Scientist: The target is aminoglycoside phosphotransferase from Actinomycetes: METSWGPADLDVAHCSTALALLHGVPEGMRFADRYLAAGGTLAEDGTAHLYWRLLDALGFAPDAEKVAVPWRELGRVDLTPSVLTRRLEGYIEALFDRYA

The starting minibinder is: PSRAEKLEAIEAGDREAREIIAELRAAHRAGDPDAKEALRRRFQRLFKQMSDIIVDSRDDPELSRLAKRRFLASILDAFRVMRELARQ

Co-folded model of the target and the binder:
Amino acid sequence: METSWGPADLDVAHCSTALALLHGVPEGMRFADRYLAAGGTLAEDGTAHLYWRLLDALGFAPDAEKVAVPWRELGRVDLTPSVLTRRLEGYIEALFDRYA
Amino acid sequence: PSRAEKLEAIEAGDREAREIIAELRAAHRAGDPDAKEALRRRFQRLFKQMSDIIVDSRDDPELSRLAKRRFLASILDAFRVMRELARQ
């Protein structure tokens, strides 16, 4: 194993999880591709990238409602706990489908 | 590692995941944030180990699918517990 690319992979993971929460799983999945297309660099080993994505998603698990408070106050009242749960679970499943 | 050793590692990982989740619930009830953080890091290490088993099993499709299924179930269980506790 397989040096992780740490900062870039984690930064992309963090943005992707936020997008999955705010805009849905497809947007969370597309960000890494857009980052690479823009000239960014990520771990070549998909399993190494998956590690960072799942680590970040689990970090959001206890904090999702807190993170969403400012969005809800600006009008995104659709970001309920059940929606956030469904999006994070779907995102975790999609990550496994893509990178595992 | 042999096929049998990989199978044992998968089962041991499932047991470890359940133990971590049970201890996380106990640490939450006790209000012990240091214990909760230590258990989260322990789960992160297990998480990496299970990912490595998936990679090492690429040439054995049945073992790879079993590892993925067990690992996904463990991750979703941990996720659900973390969300449940955060909302209490």

Colleague: Every structure and outcome here is predicted by computation, and none is measured.

Scientist: What does isoleucine in place of the binder's Leu72 do?

Colleague: Leu72, in helix 3, rests against the target's Glu93 and Phe96. The modelled interaction gets weaker than for the starting design, which remains our reference, the best design so far. No reliable pose emerges; branching next to the backbone may fit poorly here.

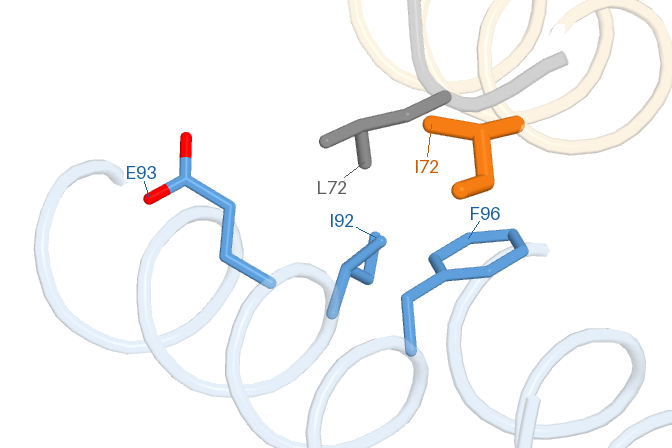
Isoleucine in place of Leu72, with the old side chain gray, the new one orange, and target Ile92, Glu93 and Phe96 blue. Here and below, any dashes link polar atoms that lie close in one sampled model; the text goes by what most predictions agree on, which may be fewer bonds.

Scientist: And valine in place of Ala86?

Colleague: That helix 3 alanine touches Pro62 in a target loop. The calculation disfavors valine and cannot place the binder with confidence. There may be room only for a small side chain.

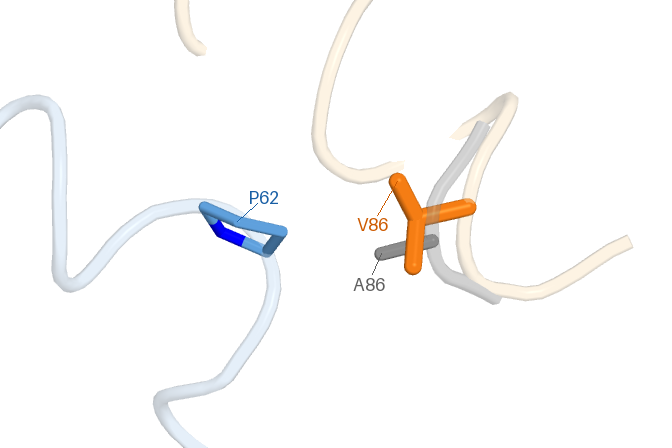
Valine in place of Ala86, beside target Pro62.

Scientist: What about valine in place of Leu72?

Colleague: This again alters the contact with target Glu93 and Phe96. It is computed to be unfavorable, with no dependable pose. Valine and isoleucine both branch at the beta carbon, so leucine's shape probably matters beyond its being hydrophobic.

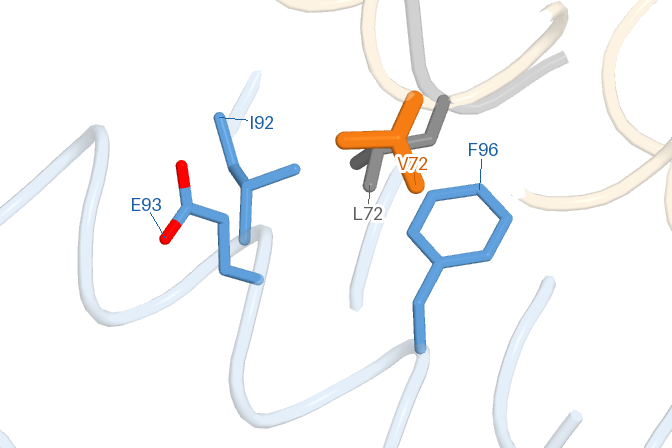
Valine in place of Leu72, near target Ile92, Glu93 and Phe96.

Scientist: How does arginine in place of Leu76 fare?

Colleague: Leu76, one helical turn along, lies against target Glu89 and Ile92. The modelled interaction gets much weaker, and the pose is uncertain. Arginine could in principle pair with the glutamate, but its charge probably suits Ile92 poorly.

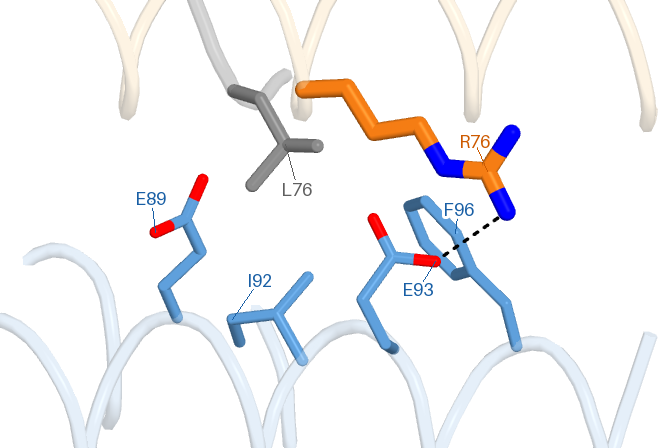
Arginine in place of Leu76, near target Glu89, Ile92, Glu93 and Phe96.

Scientist: And alanine in place of Arg83?

Colleague: From helix 3, Arg83 forms a salt bridge with target Glu65 and hydrogen bonds to target Thr85 and the backbone of Ala61 and Pro81. Alanine is disfavored by the calculation. No trustworthy pose results, plausibly because a methyl group supplies none of those polar links.

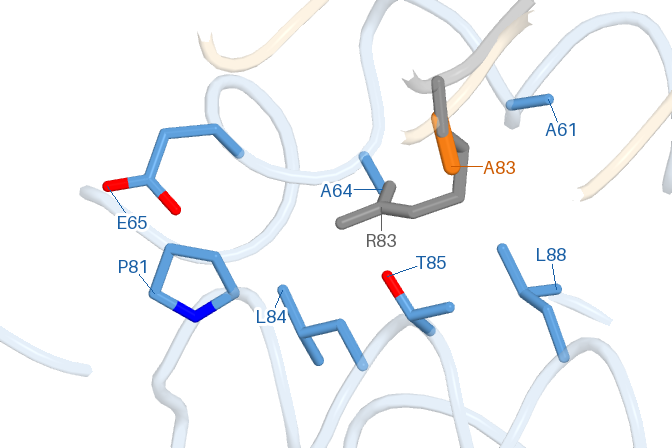
Alanine in place of Arg83, with target Ala61, Glu65, Pro81 and Thr85.

Scientist: What about histidine in place of Arg83?

Colleague: The same salt bridge and hydrogen bonds are involved. The modelled interaction gets weaker, leaving the binder's position unsettled. Histidine is polar, but probably lacks the reach and steady positive charge this network uses.

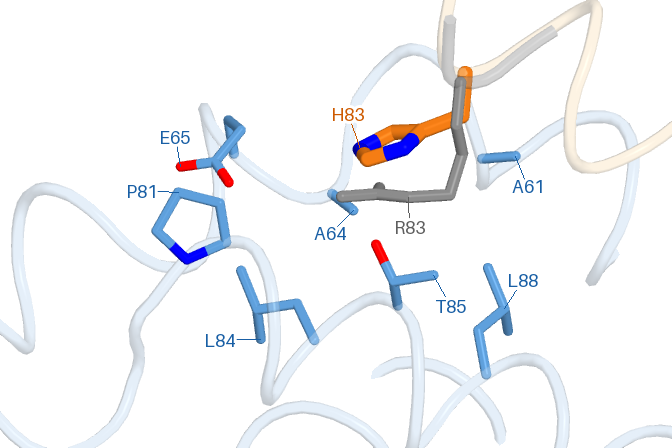
Histidine in place of Arg83, with target Ala61, Glu65, Pro81 and Thr85.

Scientist: What happens with valine in place of Ser51?

Colleague: Ser51, in helix 2, only grazes target Thr47. The calculation strongly favors valine, and this design becomes the reference. Val51 sits against target Thr47 and Tyr51, while binder Ile54 gains contact with target Ala100, and binder Leu72 with target Ile92. A larger, nonpolar side chain likely fills space that serine leaves open.

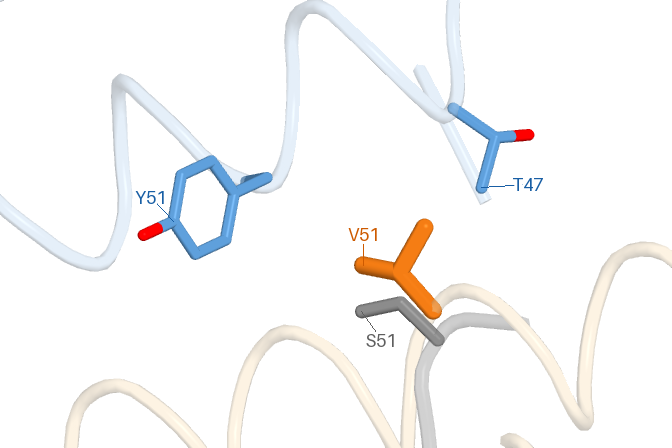
Valine in place of Ser51, beside target Thr47 and Tyr51.

Scientist: And tryptophan in place of Phe47, with valine in place of Ile75?

Colleague: Phe47, in helix 2, covers target Tyr51, Leu54, Leu55 and Leu58; Ile75, in helix 3, meets target Leu54, Ile92 and Phe96. The pair is computed to be unfavorable. Val75 keeps its partners, but Trp47 retains only Leu58, and binder Phe43, Ile54 and Arg83 lose some packing. Tryptophan's bulk may be responsible, though this trial cannot separate the substitutions.

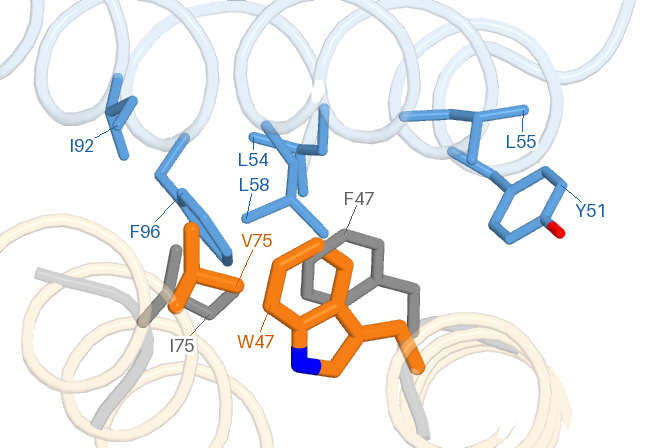
Tryptophan in place of Phe47 and valine in place of Ile75, with target Tyr51, Leu54, Leu58, Ile92 and Phe96.

Scientist: What about phenylalanine in place of both Ile54 and Lys68?

Colleague: These binder residues, in helices 2 and 3, both touch target Ala100, and Lys68 hydrogen bonds to its backbone. The modelled interaction gets far weaker, with no reliable pose. Crowding by either ring, or loss of the hydrogen bond, could contribute.

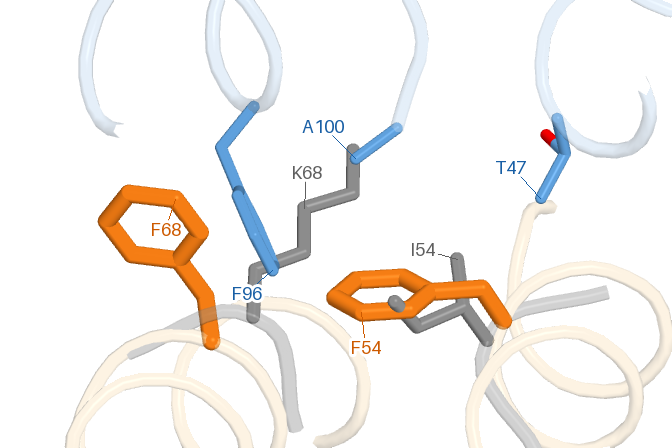
Phenylalanine in place of Ile54 and Lys68, overlaid on the earlier pose near target Thr47, Phe96 and Ala100.

Scientist: How does leucine in place of Phe47 fare?

Colleague: The ring lies on the target's hydrophobic patch of Tyr51, Leu54, Leu55 and Leu58. With leucine the modelled interaction gets stronger, so it joins Val51 in the reference. Leu47 keeps those partners while packing elsewhere rearranges: target Leu58, for example, gains binder Ile75 and loses binder Met82. The smaller side chain may let both helices settle better.

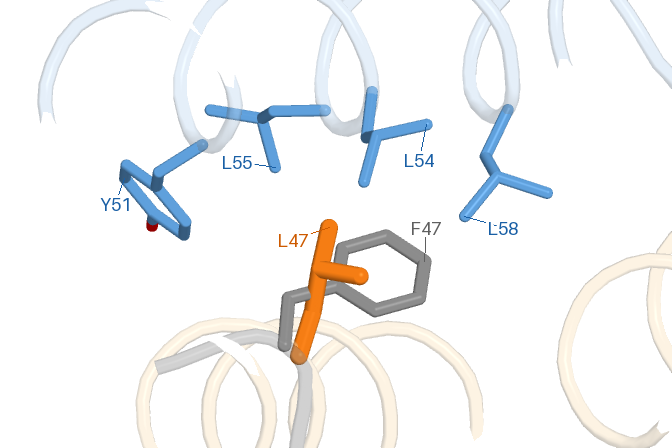
Leucine in place of Phe47, with target Tyr51, Leu54, Leu55 and Leu58.

Scientist: And methionine in place of Arg58, with tyrosine in place of Phe79?

Colleague: Arg58, in helix 2, forms a salt bridge with target Asp45. Phe79, in helix 3, nestles among target Ala61, Thr85, Leu88, Glu89 and Ile92. The calculation strongly disfavors the pair and finds no convincing pose. Losing the charge pair or burying a hydroxyl might each be costly.

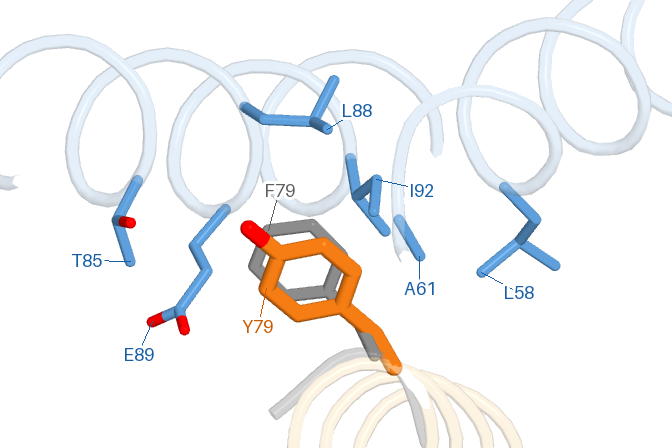
Tyrosine in place of Phe79, near target Ala61, Leu88, Glu89 and Ile92.

Scientist: What about threonine in place of both Leu47 and Arg58?

Colleague: Leu47 covers the patch around target Leu54, and Arg58 pairs with target Asp45. This is computed to be very unfavorable, and the binder's placement is uncertain. Short, polar, uncharged threonine probably fills neither role, though the share of each substitution is unknown.

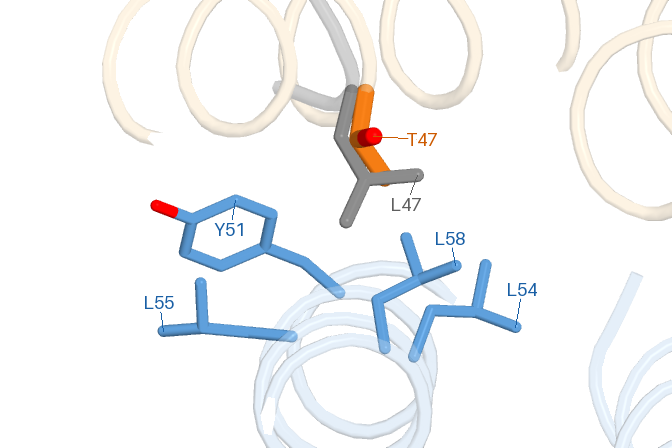
Threonine in place of Leu47, with target Tyr51, Leu54, Leu55 and Leu58.

Scientist: And valine in place of Phe71, with proline in place of Phe79?

Colleague: Phe71 just brushes target Phe96, while Phe79 occupies the site around target Ala61 and Leu88. The modelled interaction gets much weaker, without a dependable pose. Proline may distort helix 3, which carries both positions, but valine could also contribute.

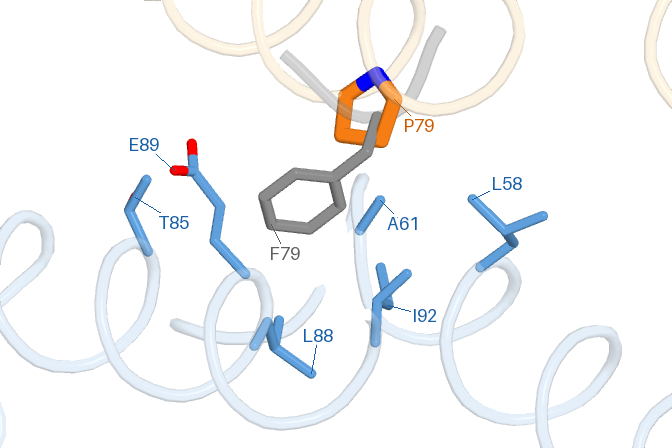
Proline in place of Phe79, overlaid on the earlier pose near target Ala61, Leu88 and Ile92.

Scientist: What does arginine in place of Lys68 do?

Colleague: Lys68 touches target Ala100 and hydrogen bonds to its backbone. The modelled interaction is about unchanged, so the reference keeps lysine. Arginine retains the packing without the hydrogen bond, suggesting that the bond adds little.

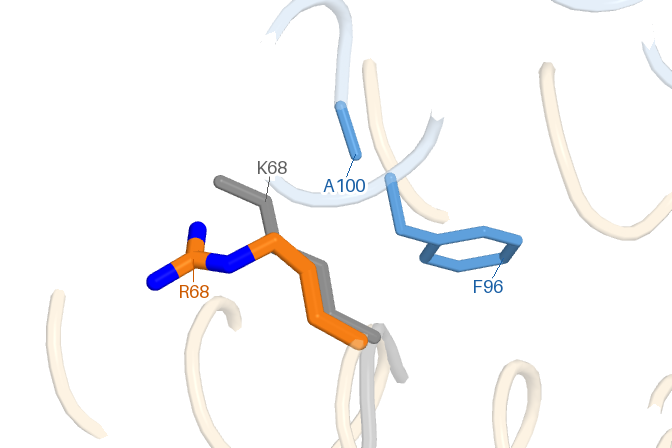
Arginine in place of Lys68, near target Phe96 and Ala100.

Scientist: And lysine in place of Phe79?

Colleague: The ring contacts target Ala61, Thr85, Leu88, Glu89 and Ile92. Lysine is heavily disfavored by the calculation. It keeps only Ala61, and the binder shifts. Despite new contacts, including a salt bridge from binder Lys68 to target Asp97, helix 2 loses packing against target leucines. This largely nonpolar site probably tolerates charge poorly.

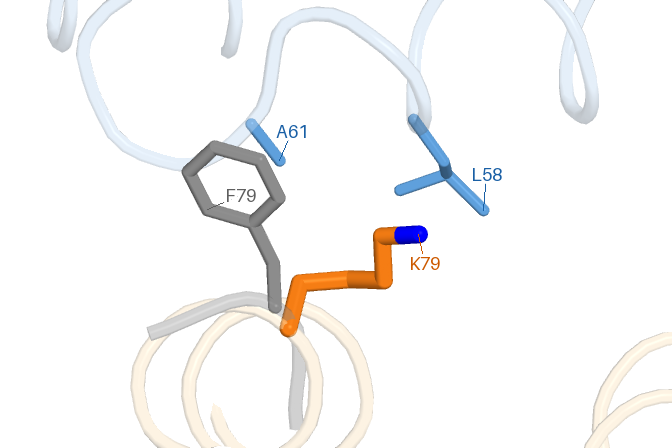
Lysine in place of Phe79, with the old binder overlaid on the new pose near target Leu58 and Ala61.

Scientist: What about leucine in place of Phe43?

Colleague: Phe43, in helix 2, leans on target Leu58. The calculation is essentially indifferent, and the reference stands. Leucine keeps that contact, though binder Ile54 loses touch with target Phe96. Either hydrophobic side chain seems adequate.

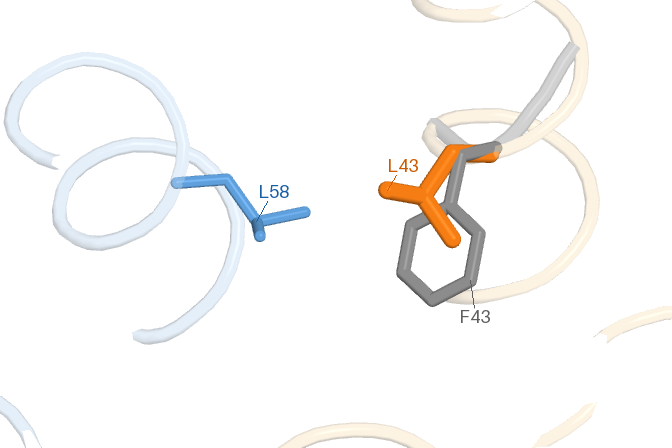
Leucine in place of Phe43, beside target Leu58.

Scientist: How does tryptophan in place of Leu47 fare?

Colleague: Leu47 meets target Tyr51, Leu54, Leu55 and Leu58. The substitution is computed to be highly unfavorable. Tryptophan reaches target Phe96 and hydrogen bonds to the backbone of Tyr51, but abandons Leu55 and Leu58. It is probably too bulky to sit evenly on the patch.

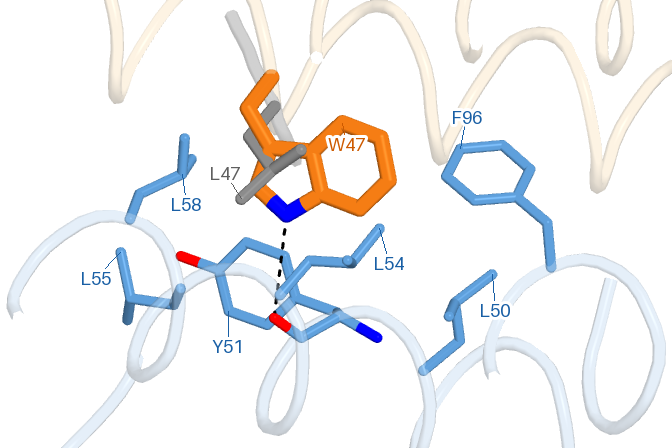
Tryptophan in place of Leu47, with target Tyr51, Leu54, Leu55, Leu58 and Phe96.

Scientist: And alanine in place of Val55, with leucine in place of Phe79?

Colleague: Val55, in helix 2, touches target Thr47; Phe79 fills the site around target Leu88. The modelled interaction gets stronger, and both substitutions enter the reference. Ala55 still touches Thr47. Leu79 keeps target Ala61, Leu88 and Glu89 and trades Thr85 and Ile92 for Leu58, while binder Ile75 picks up Ile92. Smaller nonpolar side chains may nest better, but neither substitution can be credited alone.

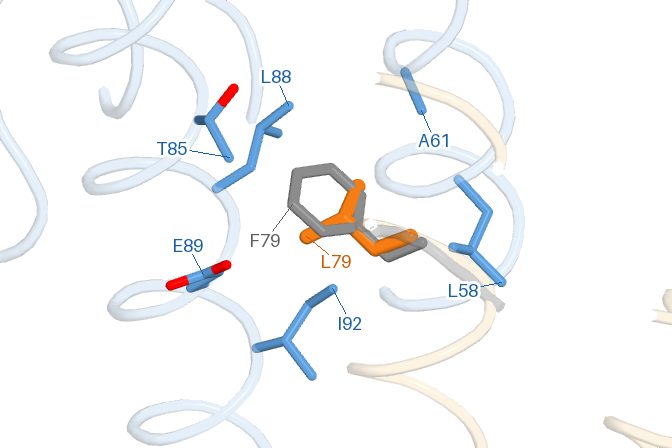
Leucine in place of Phe79, near target Leu58, Ala61, Leu88 and Glu89.

Scientist: What does glycine in place of Asp59 do?

Colleague: Asp59 lies in a binder loop with no persistent target contact. The modelled interaction stays about level, so the reference keeps aspartate. Glycine makes no lasting contact either, which probably explains the result.

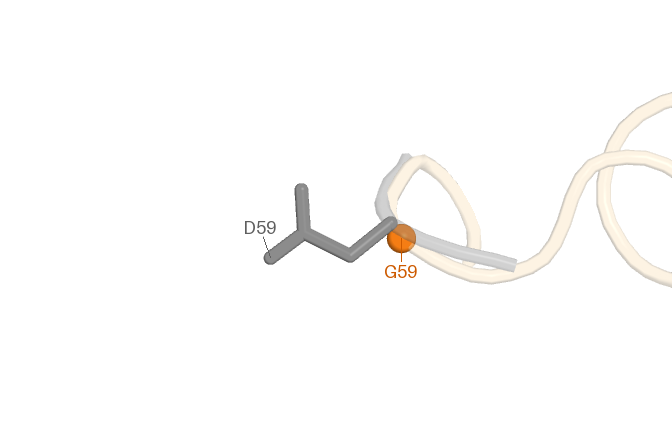
Glycine in place of Asp59, with no target residue close enough to show.

Scientist: Which design is best overall?

Colleague: The one carrying Leu47, Val51, Ala55 and Leu79, which has a confidently predicted interface and a far stronger modelled interaction than the start: PSRAEKLEAIEAGDREAREIIAELRAAHRAGDPDAKEALRRRFQRLLKQMVDIIADSRDDPELSRLAKRRFLASILDALRVMRELARQ

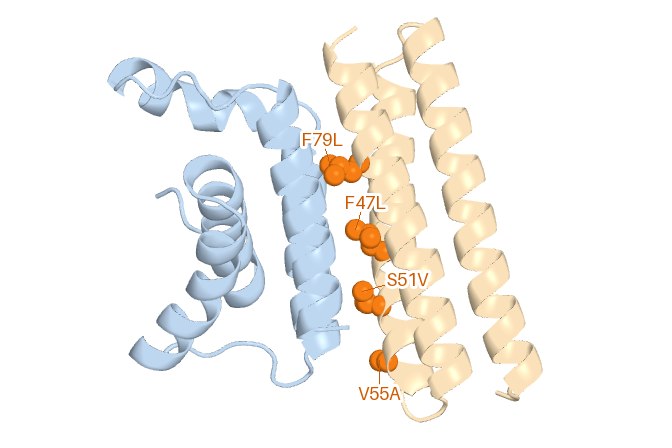
The final complex, with the target pale blue, the binder pale orange and side chains that differ from the start as orange spheres.

Scientist: So what does this target want from a binder?

Colleague: The predictions favor two helices laying moderately sized nonpolar side chains over the target's Tyr51, Leu54, Leu55, Leu58, Leu88, Ile92 and Phe96. On the binder, that means leucine at 47, 72 and 76, valine at 51, and Leu79 together with Ala55, with Ile75 packed alongside and a small alanine at 86. They also favor keeping Arg83 for its polar network. Binder Arg58 and Arg80 form salt bridges with target Asp45 and Glu89, though neither is tested alone.

Binder positions 43, 59 and 68 tolerate the single substitutions tried. The predictions argue against tryptophan at 47, beta branching at 72 or 86, shorter side chains at 83, and positive charge at 76 or 79.